# A helical minibinder against a DUF982 protein

The site on the DUF982 domain-containing protein from *Aquibium oceanicum* mixes two kinds of chemistry. Its largely helical surface presents aliphatic side chains, which tend to avoid water, among long, flexible arginines and other charged groups that are costly to strip of it. A binder has to cover the first kind while accommodating the second.

Target sequence: MERGWFDFPVVIAVEGVGIRSVRSAREAAIILRSQWPAERGRRHEIAMKACQNVIEGHVAPVLCRRAFEAAAREAGILKE

The starting design is a 65-residue minibinder that meets the site with two helices and the loop between them.

Starting sequence: SRPEAIAQNRREARAILADILELDRRESGGGPEVTEEEAENFFQILMRMFRRELAEAAGEPPDDD

The predicted pose of the binder on its target:
Amino acid sequence: MERGWFDFPVVIAVEGVGIRSVRSAREAAIILRSQWPAERGRRHEIAMKACQNVIEGHVAPVLCRRAFEAAAREAGILKE
Amino acid sequence: SRPEAIAQNRREARAILADILELDRRESGGGPEVTEEEAENFFQILMRMFRRELAEAAGEPPDDD
Repeated sequence: MERGWFDFPVVIAVEGVGIRSVRSAREAAIILRSQWPAERGRRHEIAMKACQNVIEGHVAPVLCRRAFEAAAREAGILKE
Repeated sequence: SRPEAIAQNRREARAILADILELDRRESGGGPEVTEEEAENFFQILMRMFRRELAEAAGEPPDDD
């Protein structure tokens, strides 16, 4: 089992792709790095760090999910 | 300046963690899912990251990070 599974998926709108259901820190990291809006705030950087640290076993997946949600809300792409 | 940058980084880390904890409180239904210990652990990770960024900008290797 991957260490970074979220307890709930995070649903976001990815420009040029559509609606994505993000279910793990690994998936979130890919989206944050390569499928994120060009204007990036501090929460984007923090979400990337959270995802990295979940994979390394230093951060709980629920904290990463919440950090990713906060970043997605900041970017205006979070589907609630 | 570096002291100002450190102070700003600390305020930003606390503000972002406060947002995460507030979101968790509102949307978890049965109570917060993120513990204070987990939040504090992540705060320390963020502060280590910020110190590393400042050290790299200054050309110094991060110590203890």

All structures here are predicted, and each gain or loss in binding is a model's assessment of those structures rather than a measurement. Each trial makes one change to the working design, the best binder up to that point.

## Helix 1 and the target's arginines

In trial 1, D24L is predicted to bind more weakly. Binder D24, late in helix 1, lies against target R66 and forms a salt bridge with it. Leucine is similarly branched but has no charge to offer the arginine, and the variant cannot be placed reliably on the target. Loss of the ion pair is a plausible cause, and D24 stays.

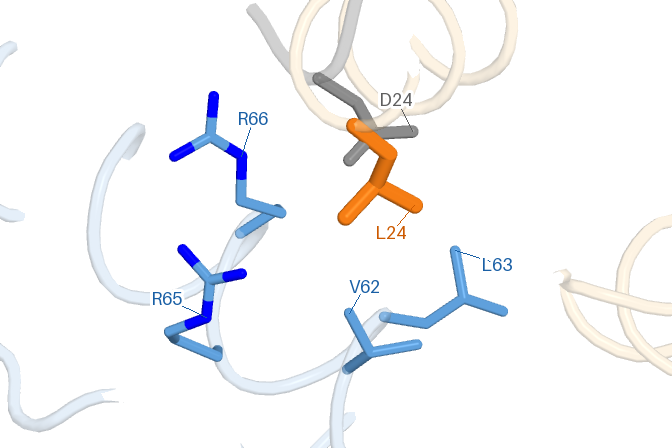
D24L, with the old side chain in gray, the new one in orange, and target V62, L63, R65 and R66 in blue. In every panel, a dashed line is a polar contact in that particular model; some don't hold up in repeat predictions, and the text doesn't count them.

Trial 2 makes D19E, a change predicted to be beneficial. The binder's aspartate in helix 1 already forms a salt bridge with target R43. Glutamate keeps that bridge and also rests against the arginine side chain, probably because its extra methylene gives it more reach and more surface. E19 enters the working design.

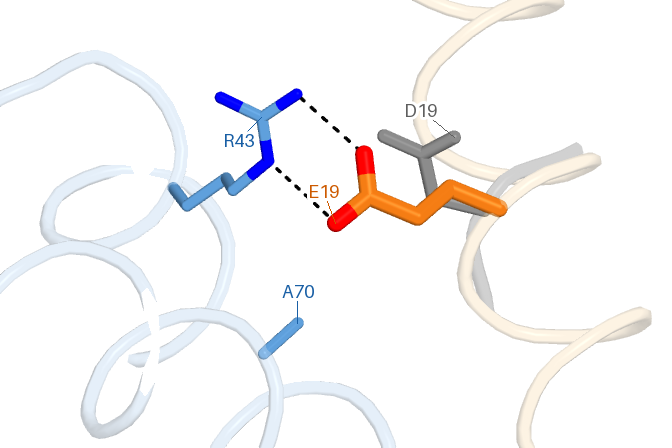
D19E, shown with target R43 and A70.

With L23I, in trial 3, the binder is predicted to bind more tightly. One helical turn beyond position 19, binder L23 only grazes target R66 and R73, whereas isoleucine settles against target A70. The two side chains are isomers, so shape is the likely explanation: branching nearer the backbone may put nonpolar bulk where the alanine's methyl group can meet it. I23 is carried forward.

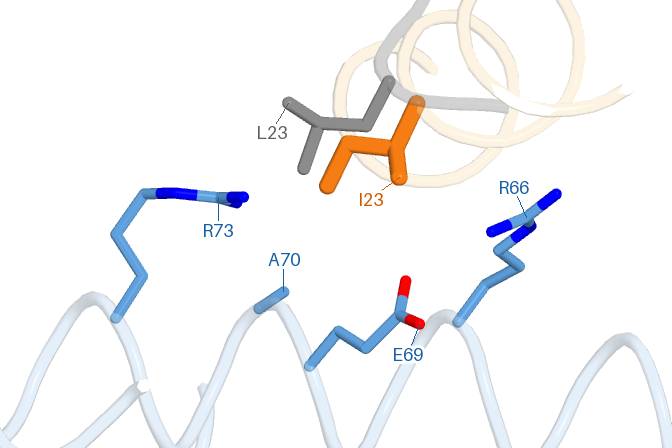
L23I, shown with target R66, E69, A70 and R73.

## Helix 2 and the nonpolar patch

Trial 4, F42Y, is predicted to be strongly deleterious. Binder F42 extends from helix 2 into a patch formed by target I46, A50, V59 and L63. Tyrosine adds only a hydroxyl, yet no dependable binding arrangement emerges for it. These aliphatic side chains offer no hydrogen-bond partner, so the hydroxyl may be costly to bury, or there may be no room for it. The working design keeps F42.

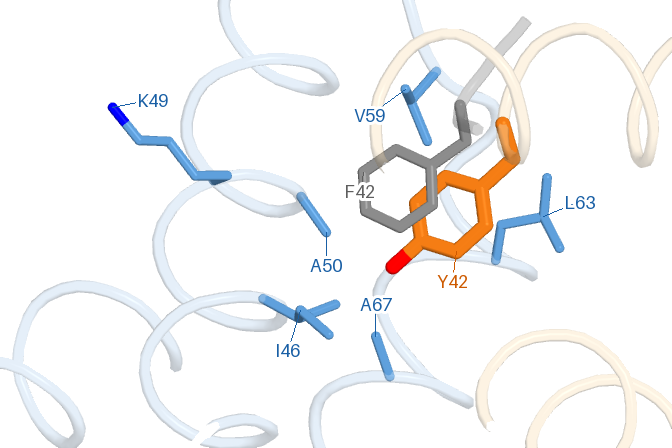
F42Y among target I46, K49, A50, V59, L63 and A67.

## The middle of helix 1

The E19Q variant of trial 5 is predicted to bind far more weakly. Glutamine has about the size of glutamate without its charge. It gives up both the salt bridge and the packing with target R43, and merely brushes target R66.

The binder also shifts as a whole. Binder I16 leaves target R42, binder I20 trades target A67 for L63, and binder D24 moves its packing from target R66 to V62. This suggests that the charge at position 19 helps hold helix 1 in register, and E19 is retained.

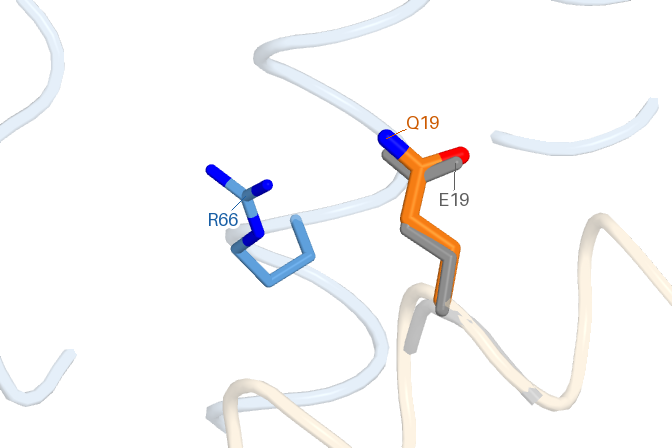
E19Q and target R66, with the old binder superimposed on the new pose.

Trial 6 introduces I16Q, which is predicted to weaken binding greatly. Binder I16 fits against target R42, R43 and I46, and of these glutamine keeps only I46. Binder M49 picks up contact with target I46, but in the binder's loop, S28 loses its hydrogen bond to target R66 and E33 loses its hold on target V62 and R65. Arginine has a hydrocarbon stem beneath its charged tip, and a branched nonpolar residue probably covers such stems better than an amide does. I16 remains.

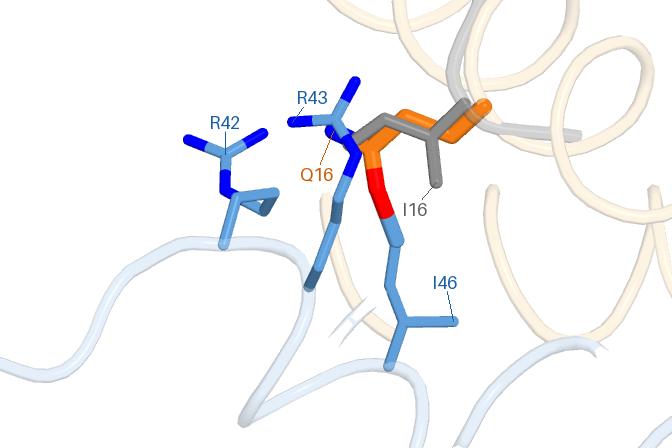
I16Q beside target R42, R43 and I46.

## The loop and the acidic side chains of helix 1

S28E, in trial 7, is predicted to be neutral. The serine in the binder's loop hydrogen-bonds to target R66, while glutamate finds no lasting partner. Binder E33 also lets go of target V62 and R65. Meanwhile binder I23 reaches target E69, and binder D24 pairs with target R65 while approaching the like-charged target D7. The gains and losses may roughly cancel, and S28 stays.

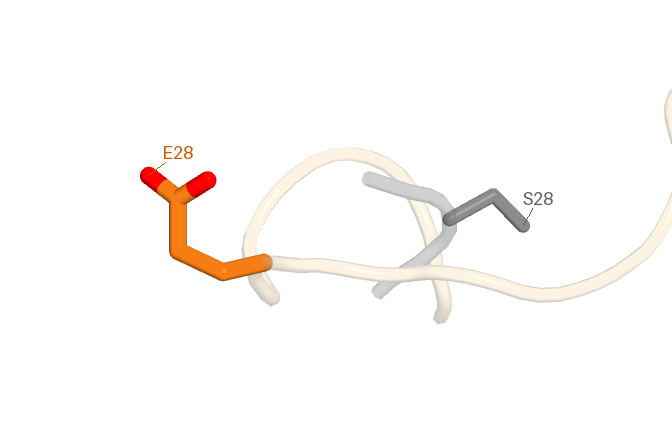
S28E, with the old binder overlaid on the new pose and no target residue near enough to draw.

Trial 8 applies E19D, and the result is predicted to bind more weakly. Aspartate preserves the salt bridge to target R43 but loses the packing against it. New contacts from binder I23 to target E69 and R73, and a bridge from binder E33 to target R66, apparently do not compensate. Together with trials 2 and 5, this suggests that charge matters most at position 19 and that length adds to it. E19 is kept.

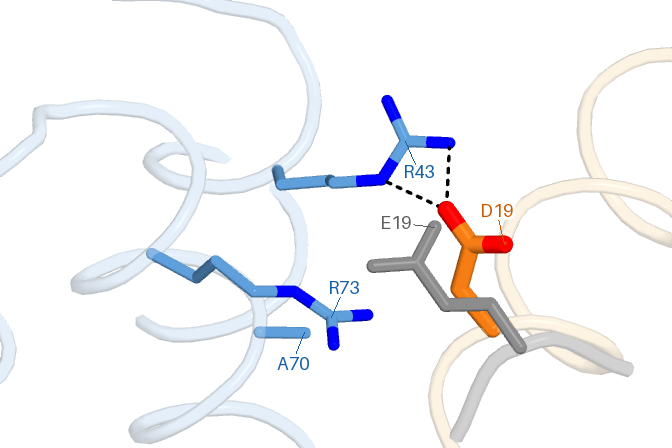
E19D, shown with target R43, A70 and R73.

## Around target L63 and R66

In trial 9, F42M is predicted to be deleterious. Where the binder's phenylalanine sits firmly on target I46, A50, V59 and L63, methionine makes only glancing contact with target A50, L63 and A67. Elsewhere, binder I23 gains target E69 and binder D24 gains target R65, while the binder's loop loses contacts with target V62 and R66. Nonpolar character alone seems insufficient, perhaps because a slim, flexible chain cannot cover the patch as a broad ring does. F42 stays.

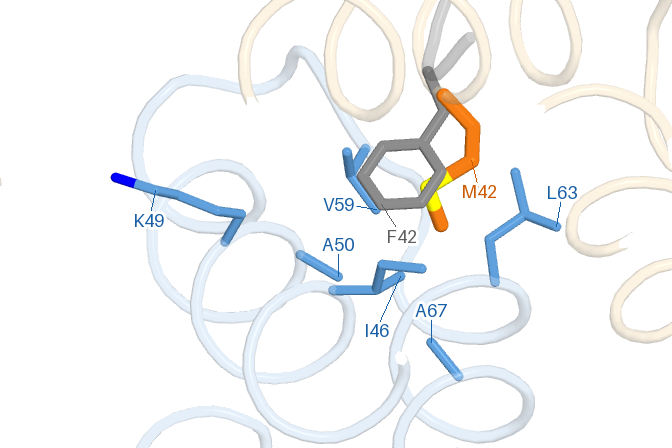
F42M among target I46, K49, A50, V59, L63 and A67.

Trial 10 tests D24E, for which weaker binding is predicted. Binder D24 both packs and pairs with target R66, but glutamate holds no consistent contact with the target. The hydrogen bond from binder S28 to target R66 and the bridge from binder E33 to target R65 disappear too. With trial 1, this implies that position 24 needs a negative charge at a particular distance from the backbone, so the lengthening favored at position 19 does not transfer here. D24 is retained.

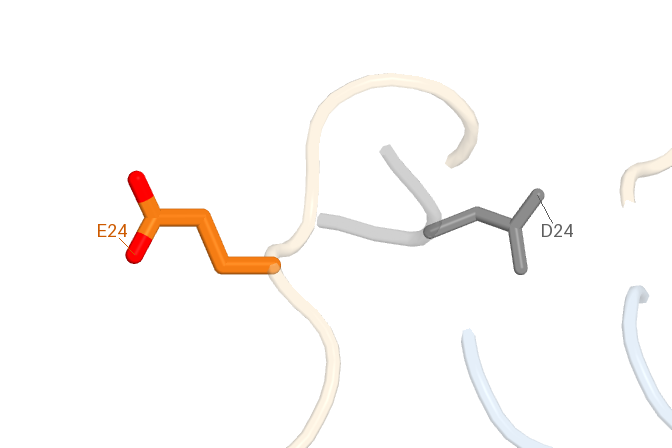
D24E, with the old binder superimposed on the new pose and no target residue within drawing range.

## The start of helix 1

The E12P change of trial 11 is predicted to be highly deleterious. Binder E12 lies along target R42 and forms a salt bridge with it, whereas the proline variant has no reliable placement. Proline removes the charge and also lacks the backbone NH that a helix uses for hydrogen bonding. Either effect could be responsible, and this trial cannot separate them. E12 remains.

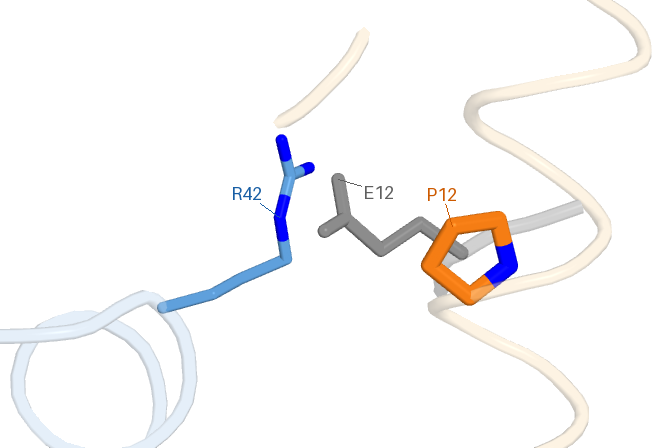
E12P beside target R42.

Trial 12 makes N9Y, and the variant is predicted to bind more tightly. In the working design, binder N9 only skims target R42. Tyrosine rests against that arginine and hydrogen-bonds to target E45. Its ring and hydroxyl plausibly suit this charged part of the site better than they suit the aliphatic surroundings of binder position 42.

Farther away, binder D24, V34 and F42 gain contacts with target R65, R66 and K49, respectively, while binder S28 and E33 lose theirs with target R66 and V62. The benefit may therefore not be wholly local. Y9 joins the working design.

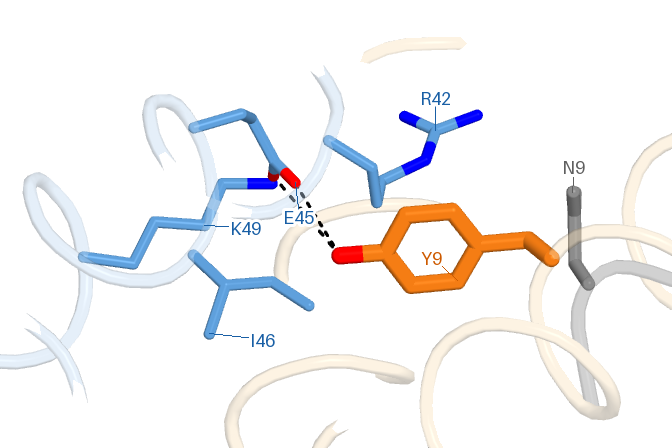
N9Y, shown with target R42, E45, I46 and K49.

## Helix 2 near target V59 and A60

With F42R, in trial 13, binding is predicted to be much weaker. Binder F42 at this stage contacts target I46, K49, A50, V59 and L63, and the arginine variant yields no trustworthy complex. Placing a charge on this mostly nonpolar patch probably carries a heavy cost in lost hydration, and target K49 could add repulsion. Phenylalanine is kept.

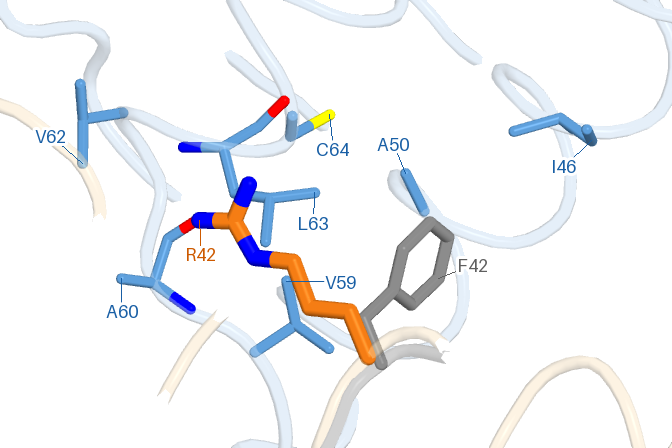
F42R, with the variant overlaid on the earlier design's pose beside target I46, A50, V59, A60, V62, L63 and C64.

Trial 14, E38M, is predicted to be strongly deleterious. Binder E38, early in helix 2, makes only faint contact with target A60 and L63, and methionine just grazes A60. Even so, the binder moves, and its D24, V34 and F42 lose their respective contacts with target R65, R66 and K49. The contacts at position 38 do not explain so large an effect. E38 stays.

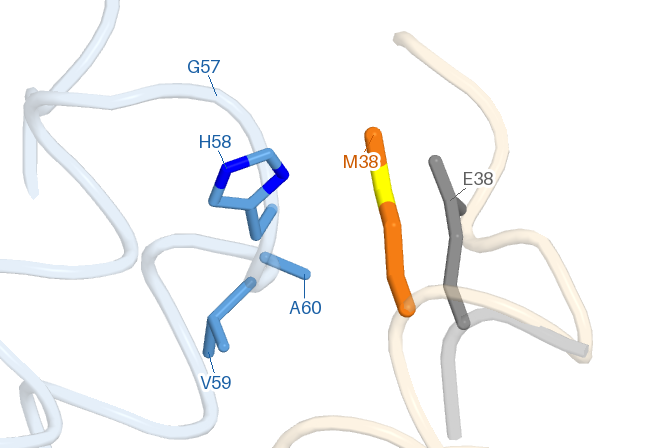
E38M near target G57, H58, V59 and A60, with the old binder superimposed on the new pose.

## The loop between the helices

In trial 15, G29F is predicted to leave binding about the same. Neither glycine nor phenylalanine engages the target steadily from this loop position, although binder P32 comes to rest on target V62. A large nonpolar side chain presumably adds little when it has no surface to cover. The working design keeps G29.

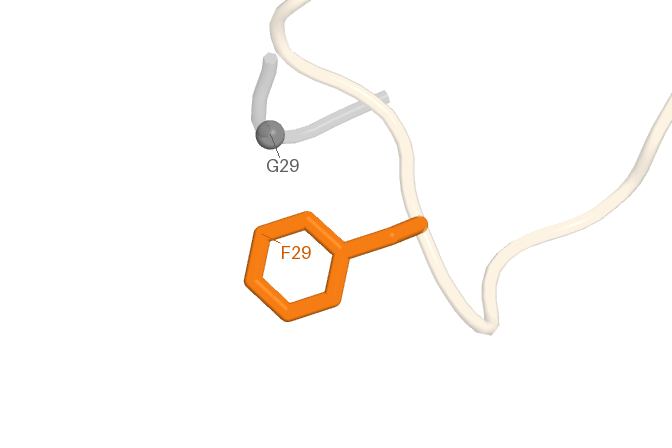
G29F, with the old binder overlaid on the new pose and no target residue close enough to show.

The E33Q change of trial 16 is predicted to be beneficial. Binder E33 by now has only marginal contact with target R66, whereas glutamine lies against target V62. Binder S28 regains its hydrogen bond to target R66, binder E27 replaces D24 as the partner of target R65, and binder V34 leaves target R66. A neutral amide may be easier than a carboxylate to place beside valine, though the rearranged polar contacts could also contribute. Q33 is carried forward.

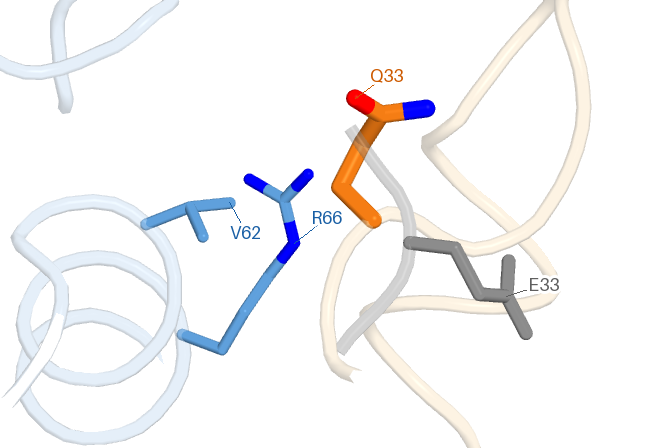
E33Q, shown with target V62 and R66.

## The C-terminal part of helix 2

Trial 17 makes E56A, which is predicted to be neutral. Binder position 56 has no persistent contact with the target as either glutamate or alanine. Both residues are comfortable in a helix, so there is probably little for the change to disturb. E56 is left in place.

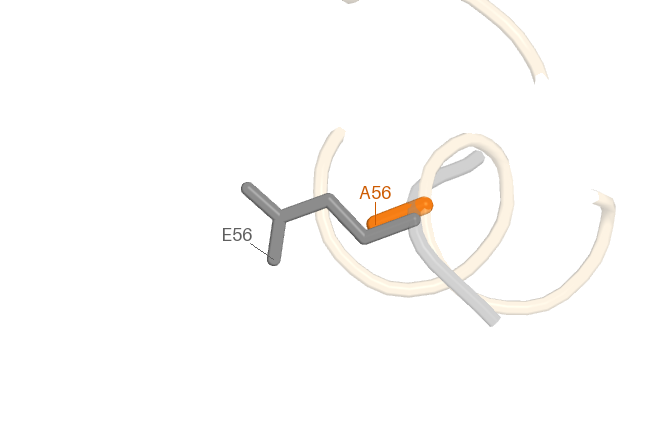
E56A, with no target residue near enough to draw.

## What the target wants from a binder

The best design overall carries N9Y/D19E/L23I/E33Q. It is predicted to bind far more tightly than the start, and its interface is modelled with confidence.

Final sequence: SRPEAIAQYRREARAILAEILEIDRRESGGGPQVTEEEAENFFQILMRMFRRELAEAAGEPPDDD

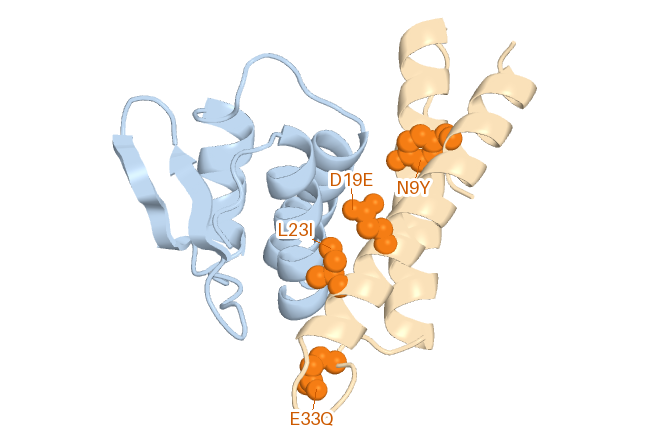
The final complex, with the target in pale blue, the binder in pale orange, and the side chains that differ from the start as orange spheres.

The predictions favor phenylalanine at binder position 42, covering target I46, A50, V59 and L63. Along helix 1, they favor isoleucine at 16, against target R42, R43 and I46, and at 23, against target R66 and A70. Around these they favor acids of suitable reach: binder E12 for target R42, the longer glutamate at 19 for target R43, and the shorter aspartate at 24 for target R66.

Toward the edges, the preferred binder residues are glutamine at 33, beside target V62, and tyrosine at 9. In the final model the tyrosine still lies on target R42, though its hydrogen bond to target E45 is absent. Binder I20, V34, N41, I45, L46 and M49 also line the interface but are untested, while the changes tried at 28, 29 and 56 make little predicted difference.

The predictions argue against a hydroxyl, a positive charge or a slimmer chain at binder position 42, glutamine at 16 or 19, leucine or glutamate at 24, and proline at 12. They also disfavor methionine at 38, a position that appears sensitive despite having so little contact with the target.